# Nanobody changes against a DnaA N-terminal domain-containing protein

The target is a DnaA N-terminal domain-containing protein.

Target sequence: MPLDLPTLRSQWNQVLDHLERTDRVTWIAFFDARLAALDGTTLTLDFSDSRKFGAPHEYSAVRDRQIQSLVAAIFSITGEMLEVVEK

Starting nanobody, numbered sequentially along the chain: DVQLQASGGGSVQAGGSLRLSCVASQNNIIFILMGWYRQVPGSQRERVALIGDDITRYAGSVEGRFTISRDNAKNSIYLQMNNLKPEDSAVYYCRALSKRSYWGQGTQVTVSS

Computed backbone of the complex, before any changes:
């Protein structure tokens, strides 16, 4: 069956654990994310809680690389290729 | 802009083999994930075989018969399809993911009994 949001939520700790083992800096960037939506192969993450304490997010090459590491971790755990966008 | 060119489809009898190729137009972009999907008319595209850095995943219906491989120097992936069955008939699309997904135009595979 295609991956849906409830299934991804049930696997999310495994994704974060994999990311912590393979790219701890990226794990720090994403561990507080909420899974807002999964539409087709696009996963939307919500960082509202994280933004309460920090400067506004800026687009950067570092952030792009971190998203790539997260996408690889999601693939390793779920077997799905998901695009990730941030809310 | 990146374009993916899928090729290698054709018609074969059941039990036959085909090898699909997908080549990206630019070699200076590193794709995190690449893979093959397939679609028959009236259905959604379905995952066939996906490859990351050191991990592959297959749909259960093709595992043991299909092998995905990747050549990062050529920015290409391949799908070796053995022991083909009529239910494998579809348009096969390659996909590559970096910040966004890129899709090829597809290549038709037709397997007759």
């Amino acid at each position: 069956m295609p991956l849906d949001l409830p299934t991804l939520r049930s696997q999310w700790n495994q994704v974060l654990d994999h990311l912590e083992r393979t790219d701890r800096v990226t794990w720090i960037a994403f561990f507080d994310a909420r899974l807002a939506a999964l539409d087709g192969t696009t996963l939307t993450l919500d960082f509202s809680d994280s933004r309460k304490f920090g400067a506004p997010h800026e687009y950067s090459a570092v952030r792009d690389r971190q998203i790539q590491s997260l996408v690889a971790a999601i693939f390793s755990i779920t077997g799905e290729m998901l695009e990730v966008v941030e809310k | 802009d990146v374009q993916l060119q899928a090729s290698g489809g054709g018609s074969v009898q059941a039990g036959g083999s085909l090898r699909l190729s997908c080549v990206a137009s630019q070699n200076n972009i590193i794709f995190i994930l690449m893979g093959w999907y397939r679609q028959v008319p009236g259905s959604q595209r379905e995952r066939v075989a996906l490859i990351g850095d050191d991990i592959t995943r297959y749909a259960g219906s093709v595992e043991g018969r299909f092998t995905i491989s990747r050549d990062n120097a050529k920015n290409s992936i391949y799908l070796q399809m053995n022991n083909l069955k009529p239910e494998d008939s579809a348009v096969y699309y390659c996909r590559a993911l970096s910040k966004r997904s890129y899709w090829g135009q597809g290549t038709q595979v037709t397997v007759s009994s």

Every structure and outcome here comes from computational prediction, with nothing measured in the lab.

## CDR2 beside the target's Phe75

With Arg57Asn, the binder's predicted association with the target improves. In CDR2, Arg57 lies against the target's Phe75 and Gly79 and hydrogen-bonds to the backbone of Ser76. Asparagine gives up that bond but keeps both packing contacts. Elsewhere, the binder's Leu50 reaches the target's Glu80, while its Leu33 slips off Val71. A short, neutral side chain may settle here more easily than a long, flexible one. This mutant becomes the parent sequence, on which subsequent changes are made.

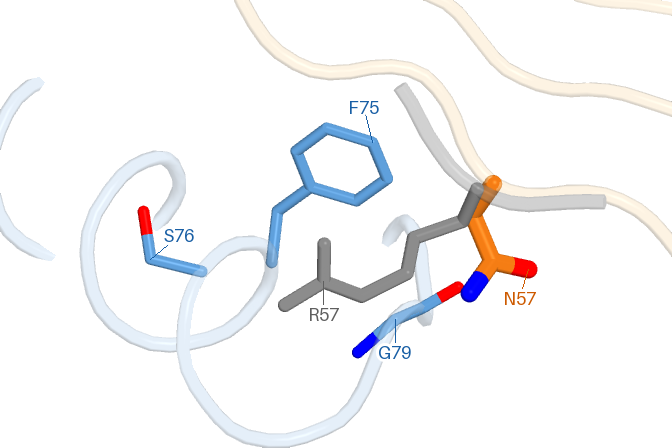
Arg57Asn beside Phe75, Ser76 and Gly79, with the old side chain in gray, the new one in orange and target residues in blue. Here and below, any dashes link polar atoms that lie close in one sampled model; the text counts only contacts that most of the models share.

## CDR3 and CDR1 along the target's helix and Met81

Computationally, the binder carrying Ser98Pro binds far less favorably than the parent sequence. Ser98, in CDR3, only grazes the target's Gln68, and the mutant has no reliable placement on the target. So little contact is at stake that loop shape is the likelier cause, since proline restricts the backbone and removes an amide hydrogen.

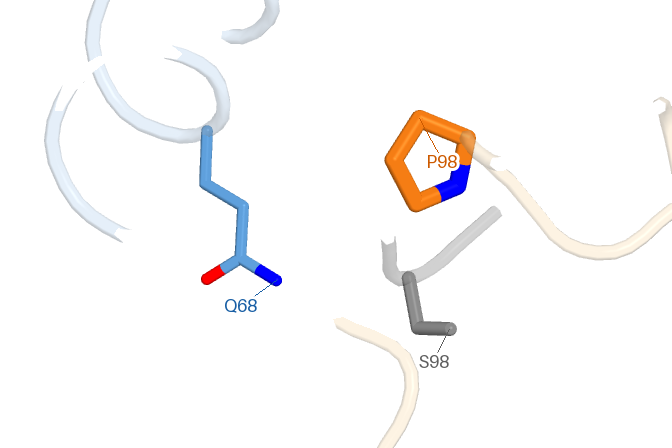
Ser98Pro near the target's Gln68, overlaid on the parent's pose.

The binder bearing Leu33Met is predicted to stick less well than the parent sequence. Leu33, in CDR1, rests on the target's Phe75 and Met81. Methionine keeps both and adds Val71, while the binder's Arg95 gains a salt bridge and its Ser101 a hydrogen bond, both to Glu83. These added contacts do not explain the decline, though a flexible, unbranched chain may fit this hydrophobic patch less snugly. Leu33 stays.

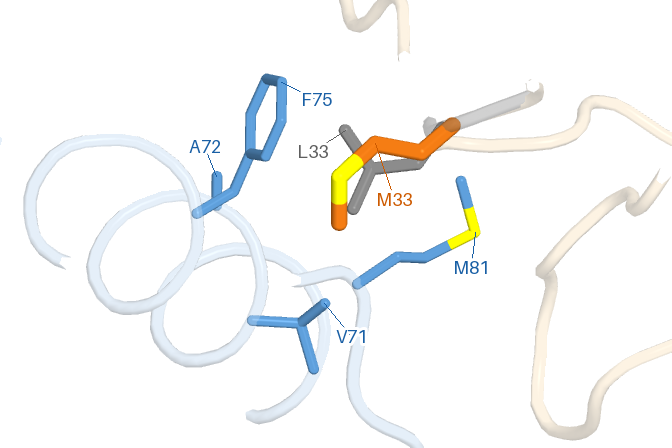
Leu33Met among the target's Val71, Ala72, Phe75 and Met81.

For Arg95Lys, the predicted consequence for complex formation is a large loss. Arg95, in CDR3, hydrogen-bonds to the target's Thr41 and to the backbone of Met81, and also packs against Met81. With lysine, the model finds no dependable pose. The positive charge is unchanged, so the position probably needs arginine's reach and its broad guanidinium group, which can donate hydrogen bonds to two partners at once.

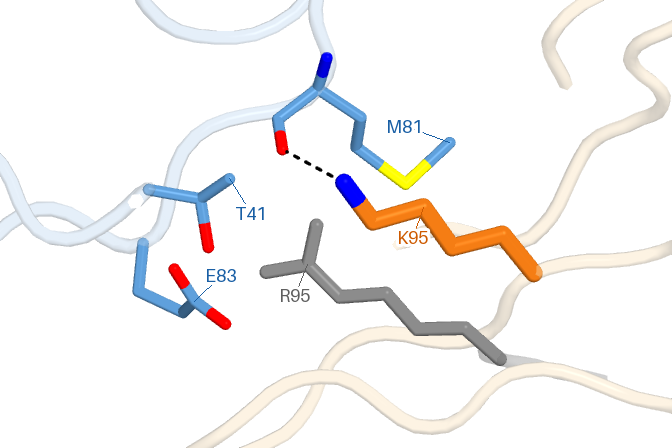
Arg95Lys with the target's Thr41, Met81 and Glu83.

## The surface facing Phe75 and Met81

With Ile55Thr, the modelled association strengthens. Ile55, in CDR2, packs against the target's Phe75 and Ser76, whereas threonine only brushes Phe75. The contacts alone do not account for the gain. Threonine retains isoleucine's branching but is smaller and polar, which may suit a partly exposed spot at the edge of the interface. Thr55 joins Asn57 in the parent sequence.

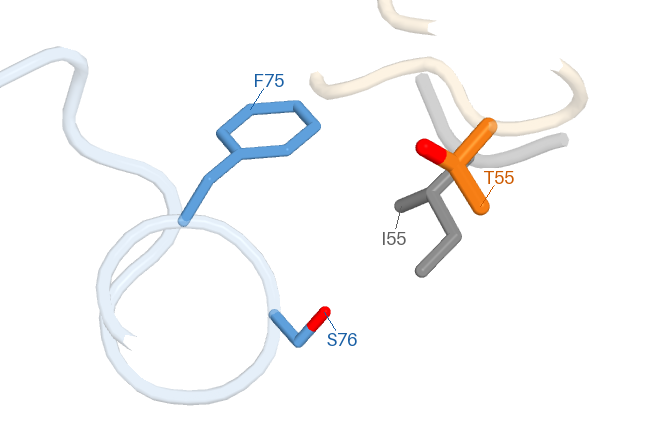
Ile55Thr next to the target's Phe75 and Ser76.

In the calculation, the binder carrying Gly35Gln + Leu50Met compares very poorly with the parent sequence. Gly35, in CDR1, lies just within reach of the target's Met81, and Leu50, in CDR2, packs against Phe75, Glu80 and Met81. The mutant yields no trustworthy complex. Glutamine could crowd Met81 and methionine could loosen the packing, but this pair cannot separate the two effects.

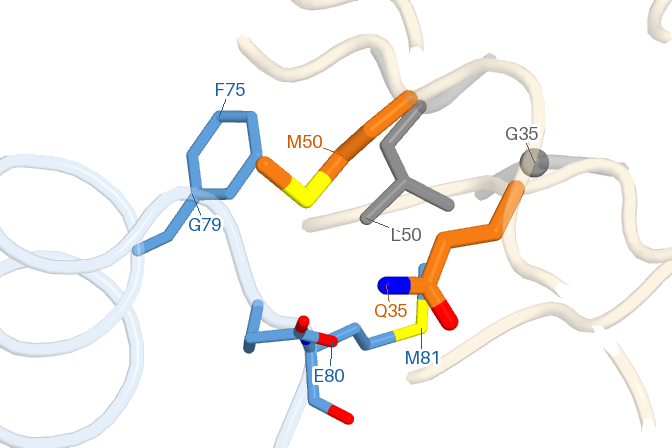
Gly35Gln + Leu50Met overlaid on the parent's pose, with the target's Phe75, Gly79, Glu80 and Met81.

The binder bearing Gly35Ala is expected to hold the target far more weakly than the parent sequence. A single methyl group, added where glycine skims the target's Met81, is enough to leave the pose uncertain. Glycine may matter for the room it leaves or for the backbone shape it permits. Either would also fit the glutamine mutant, so Gly35 is kept.

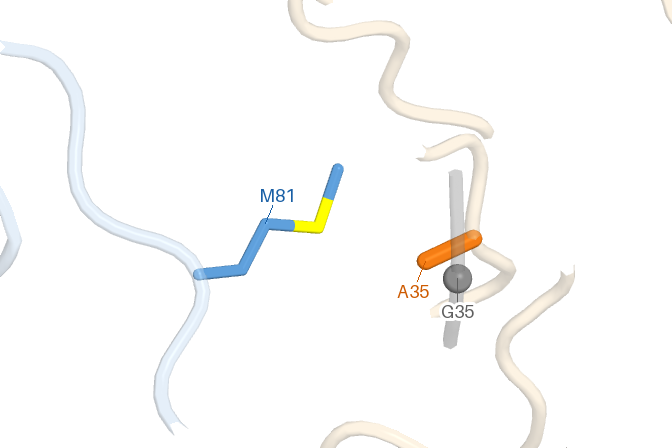
Gly35Ala beside the target's Met81.

Leu33Pro + Leu50Phe brings a steep predicted loss in complex formation. Both binder leucines press on the target's Phe75 and Met81, with Leu50 also touching Glu80, and no convincing pose remains once they are replaced. Proline may distort CDR1, and a rigid aromatic ring may overfill the space at position 50. Neither change is tested alone, so the cause remains open.

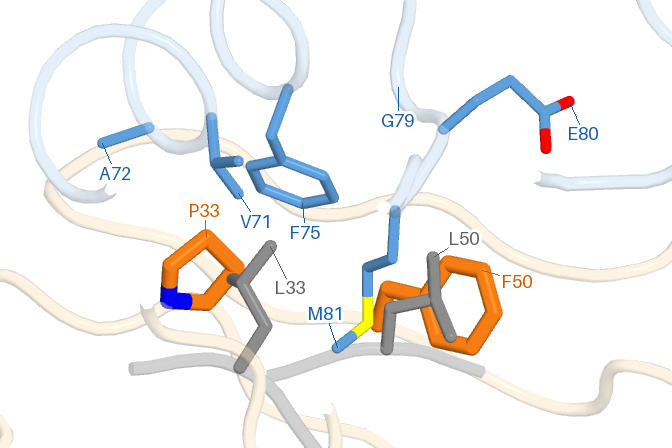
Leu33Pro + Leu50Phe facing the target's Val71, Ala72, Phe75, Gly79, Glu80 and Met81.

## The edges near Gly79 and Glu83

With Asn57Leu + Arg100Lys, the computed association deteriorates. Leucine covers the target's Phe75 and Gly79 as asparagine does, and lysine, like arginine at this CDR3 position, scarcely meets Glu83. The binder's framework residue Arg47 gains a hydrogen bond to the Gly79 backbone and packs on Glu80, while Thr55 settles against Phe75 and Leu50 leaves Glu80. These shifts give no clear reason for the result, and the parent sequence stands.

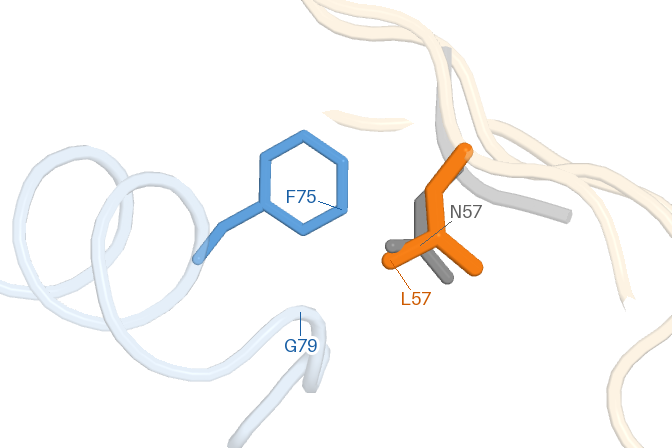
Asn57Leu beside the target's Phe75 and Gly79.

Computationally, the binder carrying Arg100Asn + Ser101Arg binds much less favorably than the parent sequence. Both original CDR3 residues make only glancing contact with the target's Glu83, and the mutant cannot be placed with confidence. An arginine near a glutamate looks attractive on charge alone, but shifting it along by one position may introduce bulk where there is no room. Losing Arg100 could contribute as well.

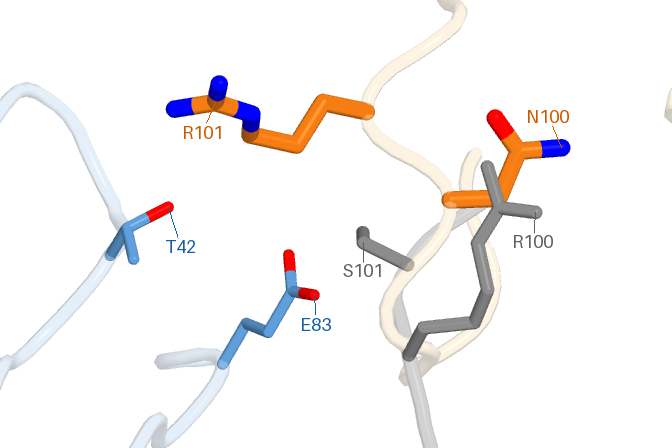
Arg100Asn + Ser101Arg overlaid on the parent's pose, near the target's Thr42 and Glu83.

## The target's helix from Asp64 to Phe75

The binder bearing Ile32Val + Gly52His is predicted to grip the target better than the parent sequence. In CDR1, Ile32 touches the target's Gln68 and Val71, and the shorter valine keeps only Gln68. In CDR2, Gly52 hardly reaches Phe75, whereas histidine packs against both Ala72 and Phe75. The binder's Thr55 also closes onto Phe75. A ring filling unused space along the helix is a plausible explanation, although its effect is not isolated from the valine's. Both changes enter the parent sequence.

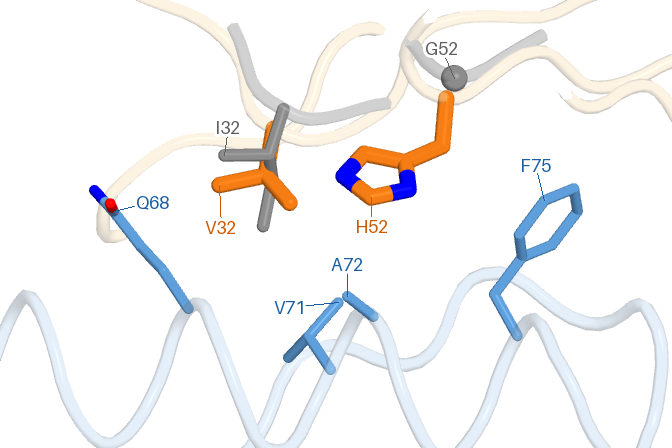
Ile32Val + Gly52His along the target's Gln68, Val71, Ala72 and Phe75.

For Leu33Ile + Lys99Ser, the modelled effect on complex formation is a gain. Isoleucine preserves leucine's contacts with the target's Phe75 and Met81. In CDR3, Lys99 forms a salt bridge with Asp64, and serine replaces it with a hydrogen bond, still packing on Asp64 and now also on Ile67. The binder's Val32 picks up Val71 and Ala72, and the backbone of its Ser101 bonds to Glu83. The pair may let the loops sit closer to the target, though neither change can take the credit alone. Both are carried forward.

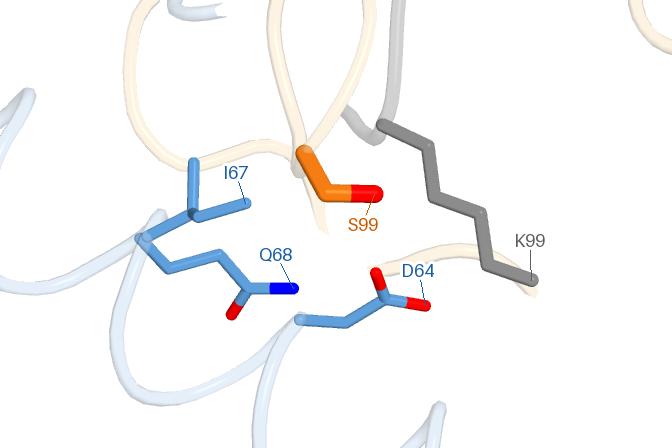
Lys99Ser with the target's Asp64, Ile67 and Gln68.

## Outer loop positions and the strand at Glu83

With Asp53Glu + Ser101Ala, the predicted association seems to hold. Position 53, in CDR2, makes no lasting contact with the target as either acid. Alanine at 101 keeps serine's packing against the target's Glu83 and the hydrogen bond to it. That bond comes from the binder's backbone, which probably explains why the hydroxyl can go. With no clear advantage, neither change is adopted.

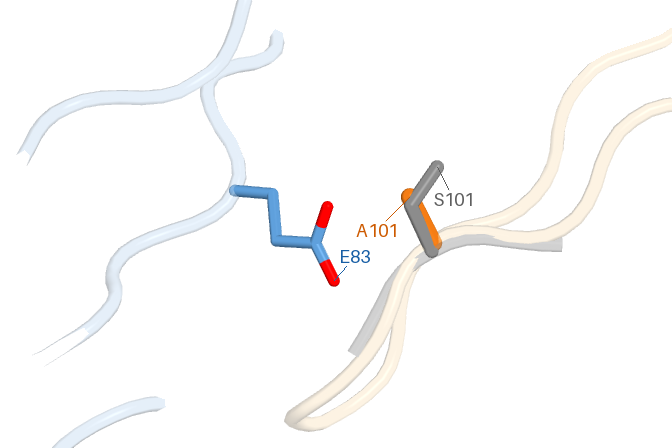
Ser101Ala beside the target's Glu83, in the mutant that also carries Asp53Glu.

By computation, the binder carrying Asn28Asp + Ser101Ala binds comparably to the parent sequence. Position 28, in CDR1, has no steady partner on the target before or after gaining a negative charge. Ala101 again retains both interactions with the target's Glu83, supporting the idea that a small side chain is sufficient there. The parent sequence is unchanged.

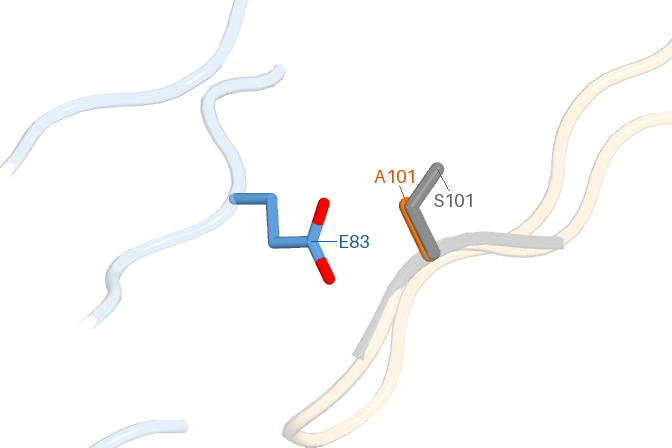
Ser101Ala against the target's Glu83, in the mutant that also carries Asn28Asp.

## Positions 57, 97, 100 and 101

The binder bearing Asn57Arg + Arg100Met is expected to stick less well than the parent sequence. Arginine at 57 restores the hydrogen bond to the target's Ser76 backbone while still covering Phe75 and Gly79, and the binder's Arg47 bonds to the Gly79 backbone. Methionine at 100 remains at the fringe of Glu83, and the binder's Ser101 loses its backbone bond to that residue. The result agrees with the earlier preference for Asn57, but removing Arg100 could also be responsible. Neither change is kept.

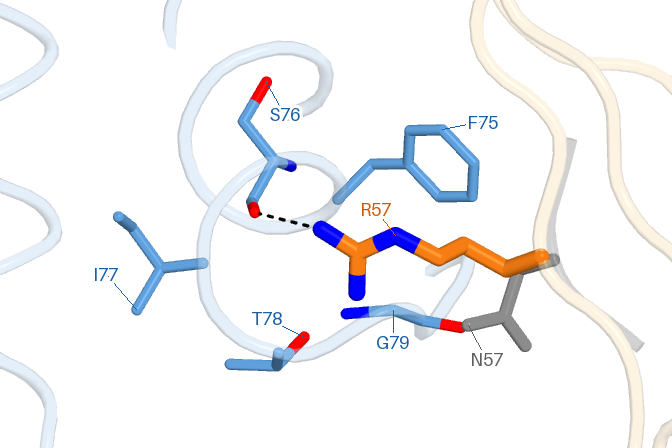
Asn57Arg alongside the target's Phe75, Ser76, Ile77, Thr78 and Gly79.

Leu97Phe + Ser101Arg causes a large loss in predicted complex formation. Leu97, in CDR3, nestles among the target's Val71, Met81 and Glu83, while Ser101 lies against Glu83. With both enlarged, the model settles on no reliable arrangement. Crowding is a reasonable inference, and both mutants containing Arg101 fare very badly, but each has a second change that could share the blame.

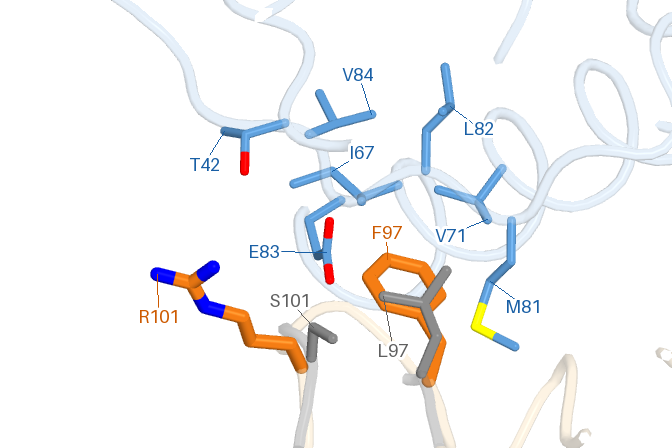
Leu97Phe + Ser101Arg with the target's Thr42, Ile67, Val71, Met81, Leu82, Glu83 and Val84.

With Arg100Gln, the binder's computed association weakens. Both side chains make only marginal contact with the target's Glu83, so direct contacts do not explain the difference. Arginine might offer longer-range attraction to this acidic surface or help shape CDR3. Charge may not be the whole story, since the mutant containing Lys100 also declines, although alongside another change. Arg100 stays.

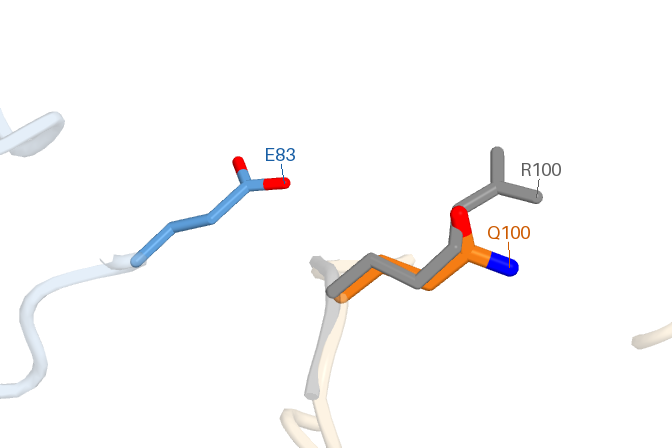
Arg100Gln near the target's Glu83.

## What this target wants from a binder

The best design overall carries Ile32Val + Leu33Ile + Gly52His + Ile55Thr + Asn57 in place of the original arginine, together with Lys99Ser. It is predicted to bind far better than the starting nanobody, and its interface is modelled with confidence.

Final sequence: DVQLQASGGGSVQAGGSLRLSCVASQNNIIFVIMGWYRQVPGSQRERVALIHDDTTNYAGSVEGRFTISRDNAKNSIYLQMNNLKPEDSAVYYCRALSSRSYWGQGTQVTVSS

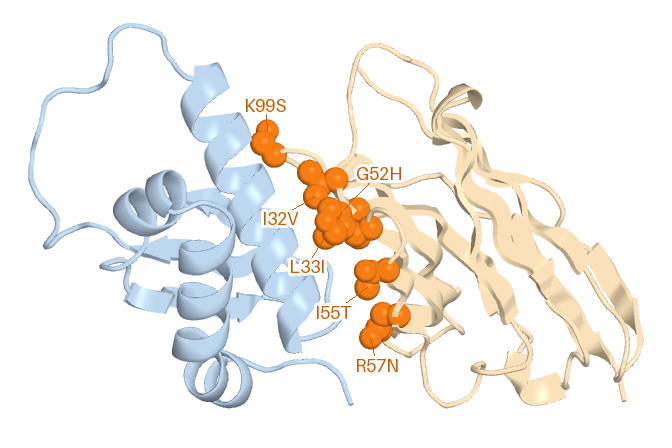
The whole final complex, with the target in pale blue, the binder in pale orange and the side chains that differ from the start as orange spheres.

The predictions favor medium-sized aliphatic side chains over the target's hydrophobic patch of Val71, Phe75 and Met81, supplied by the binder's Ile33, Leu50 and Leu97. Val32 and His52 extend the coverage along the helix, and the compact, polar Thr55 and Asn57 suit the edge beside Phe75.

Around that patch, the models favor arginine at binder position 95, bonding to the target's Thr41 and the Met81 backbone. The binder's Arg47 pairs with Glu80, although it is never varied, and Ser99 bonds to Asp64. Position 101 accepts serine or alanine against Glu83, and Gly35 and Arg100 are best retained despite their slight contacts.

The predictions argue against lysine at 95, alanine at 35, methionine at 33, proline at 98 and glutamine at 100. Proline at 33, methionine or phenylalanine at 50, phenylalanine at 97 and arginine at 101 are also suspect, though seen only in pairs. Throughout, a close fit appears to matter more to modelled binding than additional contacts or salt bridges.